The target is a bacterial plasmid stabilization protein, or possibly one domain of it.

Target sequence: MKLKIDKSFHKDIQKIRNASLNKRLVSLIERLKKINSLSELNSVKKLEGTTNSFRIKSGEYRIGLLLENDEIILVRCLPRKDIYKYFP

Starting binder sequence: SLLSDIFDKAKSIYKSVKDDDDRMQKLMMILRELKEKSDMSSPAAKIAVALIALVAGNEDYALSLARKYSKDEKAAEKVYESAKKLAKKIV

Modelled complex:
């Protein structure tokens, strides 16, 4: 699928000092480029009450994304306790 | 009343939604909607958003919300303590 990365996602990952998460993010991004639908990912869930907001679980972190015109937009990468304060 | 309605909704979500992630997401959706649609100068609205944050298990966020919508620390402490008393009836 086509993939865009929002400035807020860049800012979030710059603050992360977790090598394991960084490796998982690289792998996730590569997989997102190759899939045809988000349903191919077991860790993805659409956020209830939204049109096009999804989250992906990665350990104690959550990746918030939007699906627009069949494009994936990575928006946030935050700890589980924090992501739902700011995302969607 | 707004606060009574929010208390009942937060209690229902806490009791019925067992997955921590789903519970947090649902509570924060309500909190965001409340912030967008309510008069945040209202004492009931201030206590309600702090209450939801406490039921979601985020004391730091609840305190920051109380501070954000209050004129001074005394007012923020009253909002936070009122929300804590209500949250203890749920959590």
């Amino acid at each position: 699928m086509k993939l865009k990365i929002d400035k807020s996602f860049h800012k979030d990952i710059q603050k992360i000092r977790n090598a394991s998460l960084n490796k998982r993010l690289v792998s996730l991004i590569e997989r997102l480029k190759k899939i045809n639908s988000l349903s191919e990912l077991n860790s993805v869930k659409k956020l209830e009450g939204t049109t096009n907001s999804f989250r992906i679980k990665s350990g104690e972190y959550r990746i918030g994304l939007l699906l627009e015109n069949d494009e994936i937009i990575l928006v946030r990468c935050l700890p589980r306790k924090d992501i739902y304060k700011y995302f969607p | 009343s707004l606060l009574s309605d929010i208390f009942d909704k937060a209690k229902s979500i806490y009791k019925s939604v067992k997955d921590d992630d789903d519970r947090m997401q649902k509570l924060m959706m309500i909190l965001r909607e409340l912030k967008e649609k309510s008069d945040m100068s209202s004492p009931a609205a201030k206590i309600a958003v702090a209450l939801i944050a406490l039921v979601a298990g985020n004391e730091d966020y609840a305190l920051s919300l109380a501070r954000k919508y209050s004129k001074d620390e005394k007012a923020a402490e009253k909002v936070y303590e009122s929300a804590k008393k209500l949250a203890k009836k749920i959590v």

Nothing here is measured in an experiment: every structure and every effect on binding is a computational prediction.

Q: Will replacing the binder's Val17 with Thr and Ser64 with Glu let it engage the target more strongly?

A: Yes, it is predicted to bind more strongly than the starting design. Position 17 lies in a loop and position 64 in the fourth helix, and neither keeps a steady hold on the target before or after, so the contacts do not explain the gain. Both replacements are carried forward, and this design becomes the current lead.

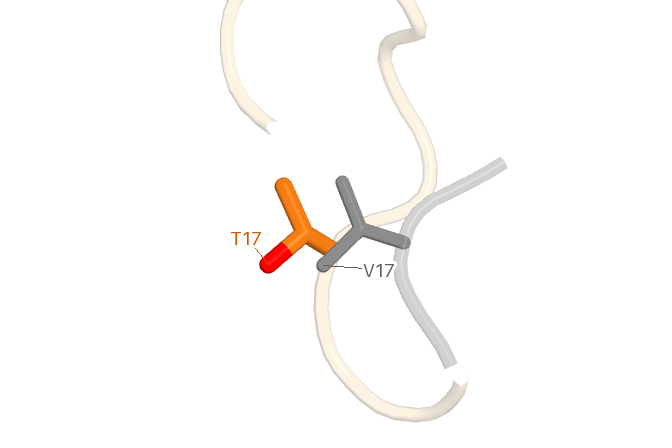
Val17 to Thr, with no target residue near enough to draw; close-ups show the old side chain in gray, the new one in orange and target residues in blue. Throughout, dashed lines are the polar contacts of just the one model drawn; the discussion ignores those that don't recur across predictions.

Q: What does Ser82 to Ala, in the binder's fifth helix, do to complex formation?

A: It is predicted to leave complex formation about the same. Neither side chain makes a lasting contact with the target, so removing the hydroxyl costs no interaction there. The current lead keeps Ser82.

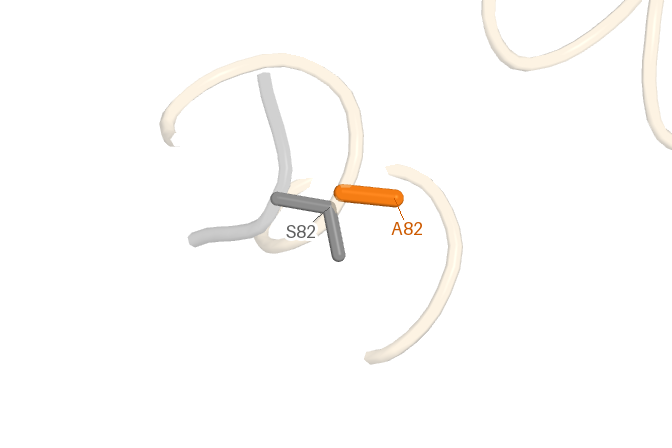
Ser82 to Ala, with no target residue near enough to draw.

Q: Are Asp19 to Asn and Asn58 to Ile, both in binder loops, together positive, negative or null for predicted affinity?

A: Negative, most likely. Asp19 only grazes the target's Lys57, and Asn19 has no steady partner. Asn58 hydrogen-bonds to the backbone of the target's Lys81, whereas Ile58, which has no polar group on its side chain, merely brushes Lys81 and Lys85. Losing that bond is a plausible cause, though the paired replacements cannot be separated. Neither is kept.

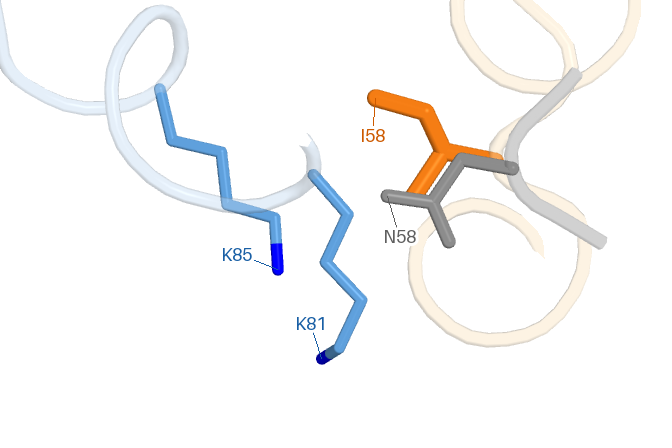
Asn58 to Ile, beside the target's Lys81 and Lys85.

Q: Will Met28 to Val, in the second helix, with Asn58 to Glu let the binder hold the target more tightly?

A: No, predicted binding is far weaker than for the current lead. Met28 rests against the target's Tyr84, and Val28 touches both Tyr84 and Lys85. Glu58 gives up the backbone hydrogen bond to Lys81, lying against that residue and forming a salt bridge with Lys85 instead.

Elsewhere, the binder's Asp21 loses its close fit against the target's Lys57 and Arg62, and its Met24 leaves the target's Arg80. The new contacts may come at the price of a poorer seating overall. Both replacements are dropped.

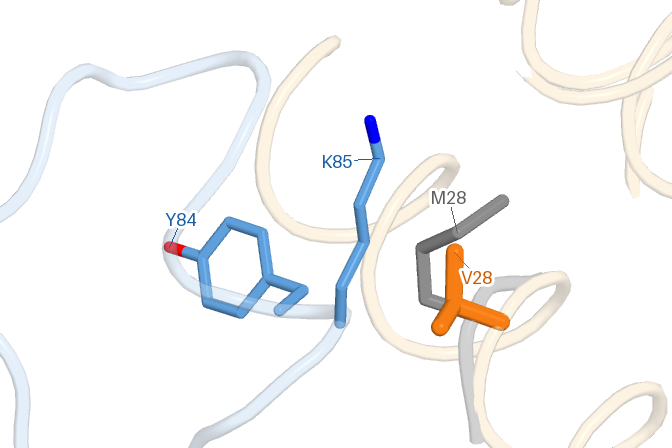
Met28 to Val, beside the target's Tyr84 and Lys85.

Q: How does Gln25 to Tyr, in the binder's second helix, affect complex formation?

A: Complex formation is predicted to be favored. Gln25 lies against the target's Leu47 and Tyr84 and hydrogen-bonds to the backbone of Glu48. Tyr25 keeps all of this and also presses against Glu48 and Pro88, while the binder's Met29 gains contact with Pro88 too. The broad ring probably fills this largely nonpolar patch better while still offering a hydrogen-bonding group. Tyr25 joins the current lead.

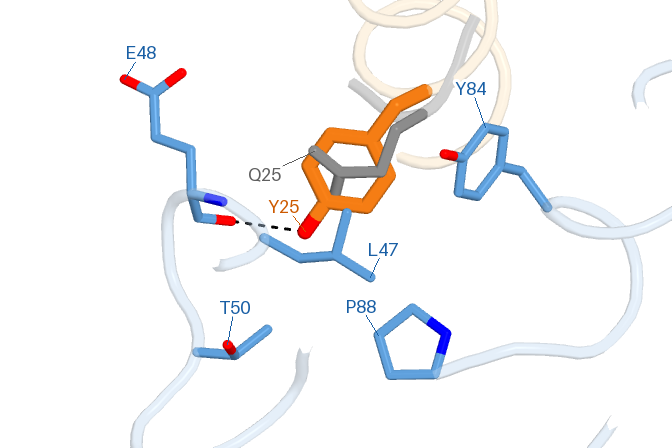
Gln25 to Tyr, among the target's Leu47, Glu48, Thr50, Tyr84 and Pro88.

Q: How do Asp22 to Ala and Arg32 to Ile, both in the second helix, rate for predicted affinity?

A: Strongly negative, most likely. In the current lead, Asp22 forms a salt bridge with the target's Lys45, and Arg32 hydrogen-bonds to the backbone of Tyr84 and Pro88. Nonpolar side chains can do neither job, and the design has no reliable modelled position on the target. Either loss, or both, could be responsible, and neither replacement is kept.

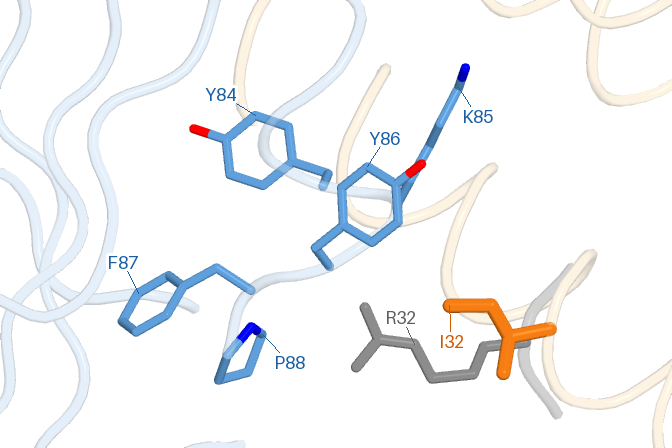
Arg32 to Ile, near the target's Tyr84, Lys85, Tyr86, Phe87 and Pro88.

Q: Will Asp19 to Lys let the binder engage the target more strongly?

A: No, it is predicted to bind about as strongly. In the current lead, this loop aspartate forms a salt bridge with the target's Lys57. Lys19 has no steady contact, while the binder's Arg32 comes to rest against the target's Lys85. Since even a charge reversal is tolerated, the bridge appears dispensable. Asp19 stays.

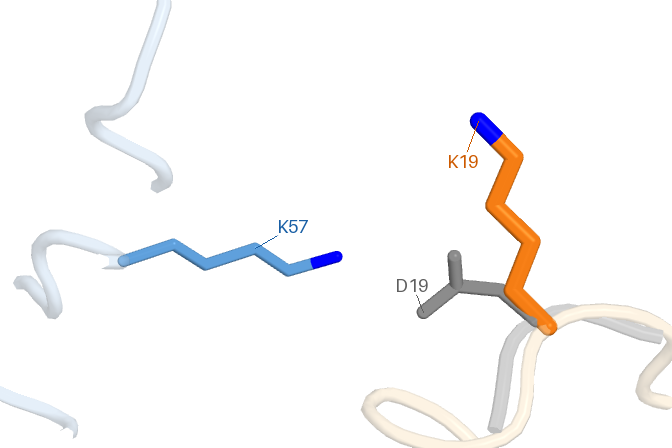
Asp19 to Lys, near the target's Lys57.

Q: What happens to complex formation with Asp21 to Arg and Tyr25 to Phe, both in the second helix?

A: It is predicted to be heavily disfavored, and no trustworthy bound arrangement emerges. Asp21 normally forms salt bridges with the target's Arg55 and Arg62, fits against Lys57, and both touches and hydrogen-bonds to Tyr84. Arginine would bring a positive charge into that positive cluster. Phe25 keeps the ring but lacks the hydroxyl that may supply the bond to the Glu48 backbone. Repulsion is a likely culprit, but phenylalanine's own effect is unknown. The current lead stands.

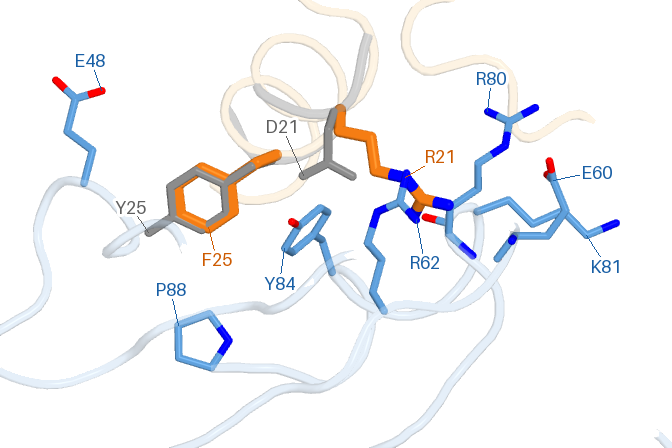
Asp21 to Arg and Tyr25 to Phe, laid onto the earlier design's pose, with the target's Glu48, Glu60, Arg62, Arg80, Lys81, Tyr84 and Pro88.

Q: Is Arg32 to Lys positive, negative or null for predicted affinity?

A: Null, most likely. Arg32's hydrogen bonds to the backbone of the target's Tyr84 and Pro88 disappear, and Lys32 finds no lasting partner. Those bonds therefore seem to add little, at least when a long, positively charged side chain remains. The current lead retains arginine.

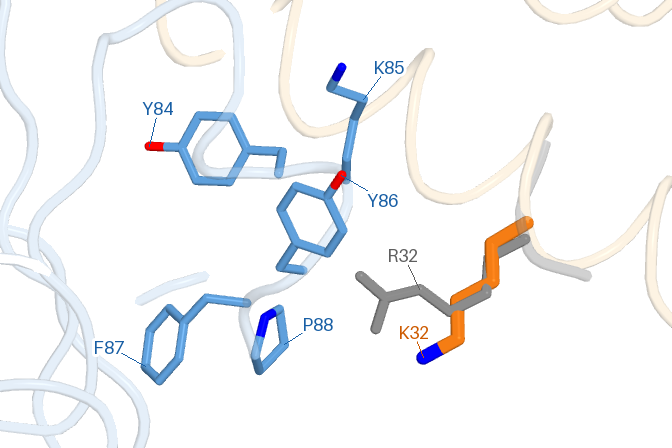
Arg32 to Lys, near the target's Tyr84, Lys85, Tyr86, Phe87 and Pro88.

Q: Will Asp22 to Tyr give the binder a firmer grip on the target?

A: No, the predicted grip is much weaker. Tyr22 lies against the target's Lys45 and Glu48 and hydrogen-bonds to Glu48, but the salt bridge from Asp22 to Lys45 is gone. This lone replacement suggests that a small, negative side chain suits the spot far better than a bulky neutral one, despite the added contacts. Asp22 stays.

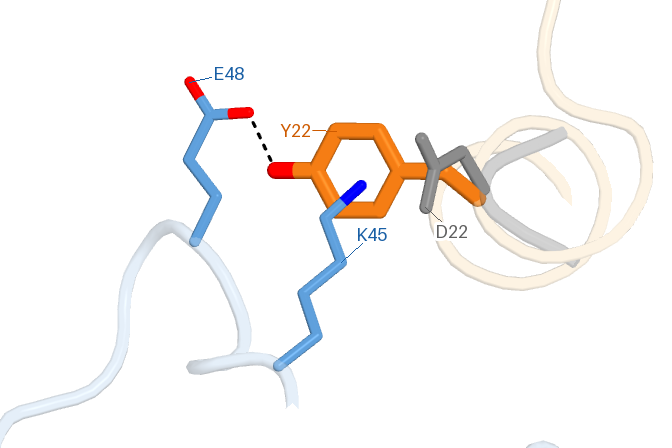
Asp22 to Tyr, beside the target's Lys45 and Glu48.

Q: What is the effect on complex formation of Asp21 to Ser together with Tyr25 to His?

A: Complex formation is predicted to be strongly disfavored, with the binder's placement left uncertain. Serine is small and polar but has no charge to pair with the target's Arg55 and Arg62. Histidine offers a smaller, more polar ring to the patch around Leu47, Tyr84 and Pro88. The design does not show how the damage divides between them, and both are discarded.

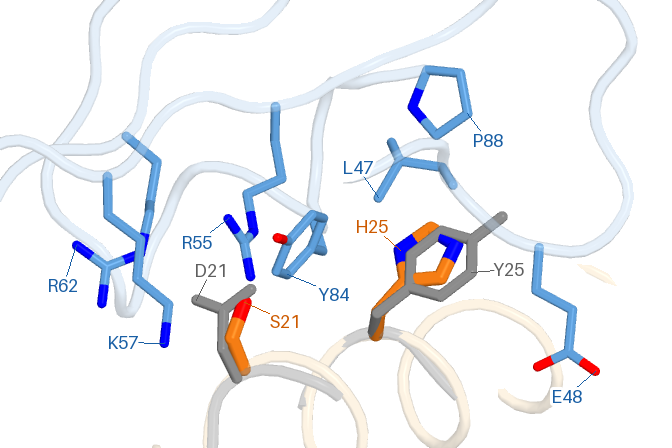
Tyr25 to His and Asp21 to Ser, laid onto the earlier design's pose, with the target's Leu47, Glu48, Arg55, Lys57, Arg62, Tyr84 and Pro88.

Q: How does Asp21 to Tyr, on its own, rate for predicted affinity?

A: Strongly negative, most likely. The binder no longer settles convincingly on the target, so changing this position alone is enough to upset the modelled complex. Tyrosine cannot form aspartate's salt bridges to the target's Arg55 and Arg62, and may crowd the site as well. Arg, Ser and Tyr differ widely in size but all lack a negative charge, which points to charge as the need here. Asp21 stays.

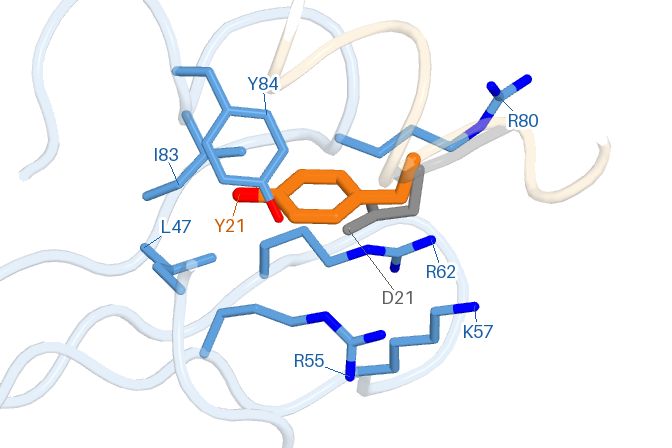
Asp21 to Tyr, laid onto the earlier design's pose, with the target's Leu47, Arg55, Lys57, Arg62, Arg80, Ile83 and Tyr84.

Q: Will Arg32 to Tyr, with Tyr61 to Met in the fourth helix, let the binder engage the target more strongly?

A: No, predicted engagement is far weaker, and no dependable bound structure is found. The design gives up both the arginine that bonds to the target's backbone at Tyr84 and Pro88 and the ring that leans on its Lys85. Since Lys32 is tolerated without those bonds, their loss alone is an unlikely explanation. Lost charge or added ring bulk at 32, or the missing ring at 61, could each matter. Neither replacement is kept.

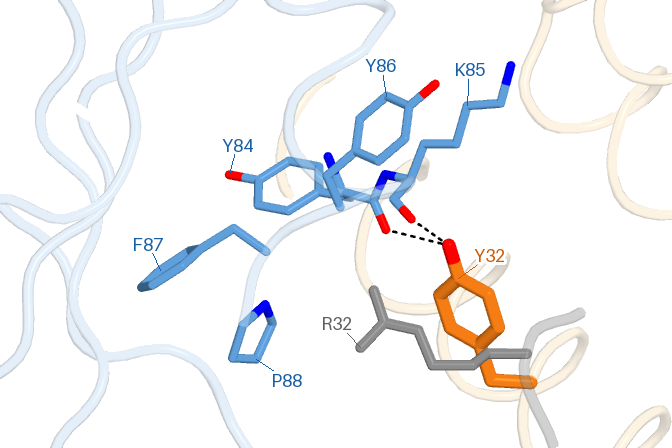
Arg32 to Tyr, near the target's Tyr84, Lys85, Tyr86, Phe87 and Pro88.

Q: What does Tyr25 to Lys do to complex formation?

A: It is predicted to disfavor it. Lys25 still reaches the target's Leu47, Tyr84 and Pro88 and bonds to the Glu48 backbone, but no longer lies snugly against Glu48. The binder's Met29 loses Pro88, and its Asp21 loses its fit against Lys57.

The binder's Asp19 gains a salt bridge with Lys45, and its Asp22 bonds to the Glu48 backbone, though this leaves two negative side chains close together. A flexible, charged chain seems to support this patch less well than the tyrosine ring, which is retained.

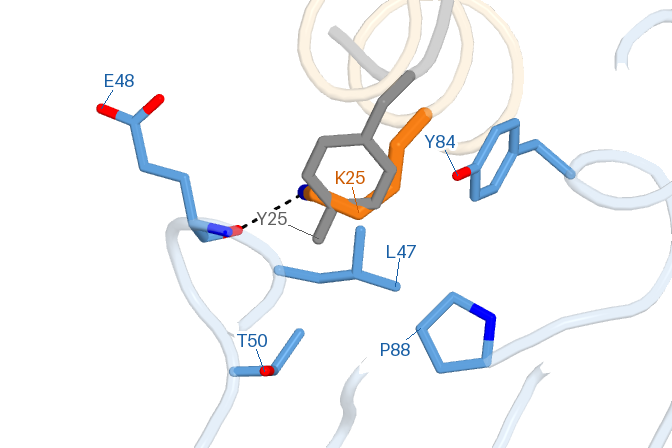
Tyr25 to Lys, among the target's Leu47, Glu48, Thr50, Tyr84 and Pro88.

Q: Is Met28 to Asp positive, negative or null for predicted affinity?

A: Negative, most likely. In the current lead, Met28 lies across the target's Tyr84 and Lys85. The shorter Asp28 touches only Tyr84 and makes no salt bridge with the lysine, although the binder's Arg32 now meets Lys85. Trading a long, greasy side chain for a charge beside an aromatic ring probably accounts for the decline. Met28 stays.

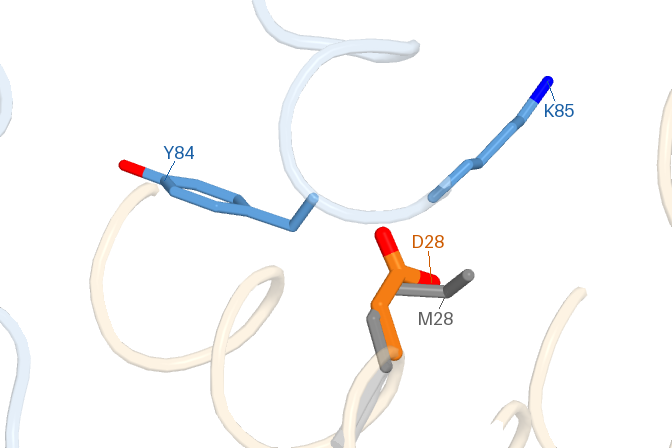
Met28 to Asp, beside the target's Tyr84 and Lys85.

Q: Will Leu63 to Lys and Ala66 to Gly, both in the fourth helix, strengthen the binder's hold on the target?

A: Yes, the hold is predicted to be stronger. Neither position has a steady target contact before or after. However, the binder's Arg32 gains contact with the target's Lys85 and a hydrogen bond to the backbone of Phe87. A small shift within the binder may be responsible, but the contacts do not establish why the design improves or which replacement matters. Both enter the current lead.

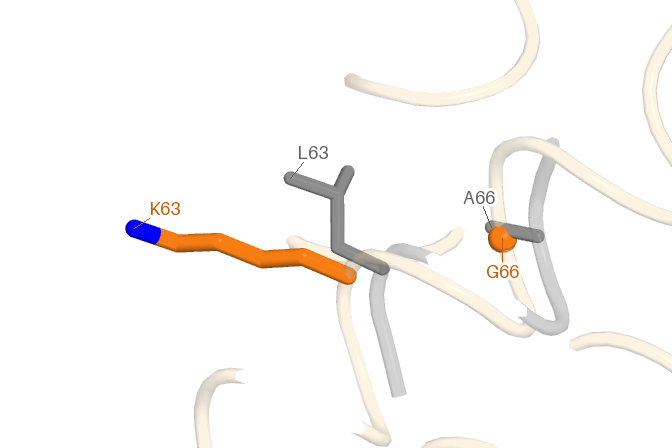
Leu63 to Lys and Ala66 to Gly, with no target residue near enough to draw.

Q: How does Lys26 to Arg, in the second helix, affect complex formation?

A: It is predicted to leave complex formation essentially unchanged. Lys26 only skims the target's Glu48, while Arg26 forms a salt bridge with it. The pairing may be too exposed to water to bring a net benefit. The current lead keeps Lys26.

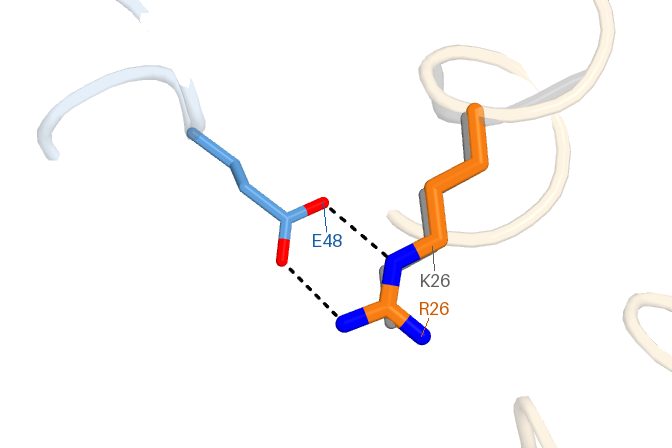
Lys26 to Arg, beside the target's Glu48.

Q: How do Asp19 to Glu and Tyr25 to Trp together rate for predicted affinity?

A: Negative, most likely. Glu19 preserves the salt bridge with the target's Lys57. Trp25 keeps Leu47, Tyr84, Pro88 and the bond to the Glu48 backbone, but rests against Thr50 in place of Glu48.

Around them, the binder's Asp21 swaps its salt bridge with Arg55 for one with Lys57, and its Met29 loses Tyr84 and Pro88. Its Asp22 fits closer to Lys45, and its Arg32 adds a bond to the Lys85 backbone. The larger ring may be displacing its neighbors, though Glu19 could contribute. Neither replacement is kept.

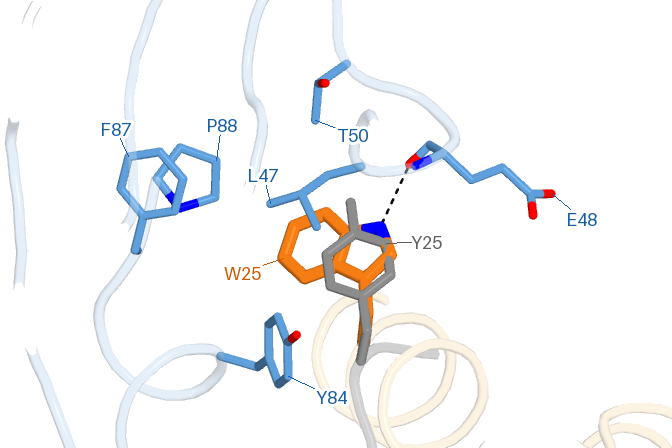
Tyr25 to Trp, among the target's Leu47, Glu48, Thr50, Tyr84, Phe87 and Pro88.

Q: Which design is best overall?

A: It is the one combining Val17 to Thr, Gln25 to Tyr, Leu63 to Lys, Ser64 to Glu and Ala66 to Gly. It is predicted to bind far better than the starting design, and its interface is modelled with confidence.

Final binder sequence: SLLSDIFDKAKSIYKSTKDDDDRMYKLMMILRELKEKSDMSSPAAKIAVALIALVAGNEDYAKELGRKYSKDEKAAEKVYESAKKLAKKIV

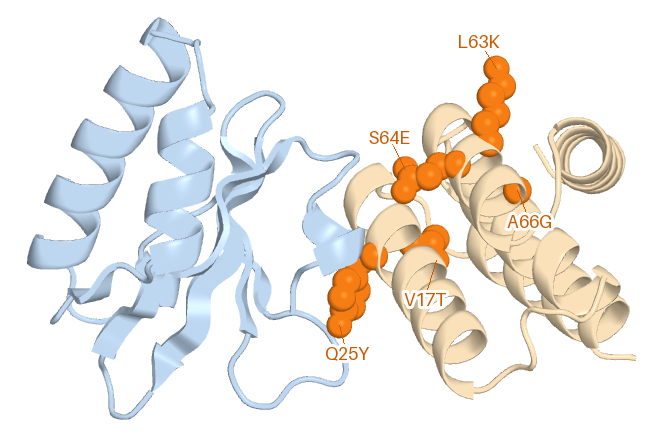
The whole final complex, with the target in pale blue, the binder in pale orange and side chains that differ from the start as orange spheres.

Q: What does this target want from a binder?

A: The predictions favor an interface carried mainly by the binder's second helix. Small, negative side chains suit positions 21 and 22, with Asp21 facing the target's Arg55 and Arg62 and Asp22 facing its Lys45. Tyrosine does best at 25, spanning the target's Leu47, Glu48, Tyr84 and Pro88. A long, nonpolar side chain suits 28, where methionine covers Tyr84 and Lys85, flanked by the binder's Met24 and Met29.

Arg or Lys serves at 32. Asn58, bonded to the target's Lys81 backbone, and Tyr61, against its Lys85, look worth keeping, although neither is tested alone. Positions 19 and 26 allow some freedom, and replacements away from the interface can help for reasons that remain unclear.

The predictions argue against removing the negative charge at 21 or 22, or putting lysine at 25 or aspartate at 28, and more tentatively against tryptophan at 25. A new salt bridge or hydrogen bond is not enough reason to keep a replacement, especially if it disturbs these central contacts.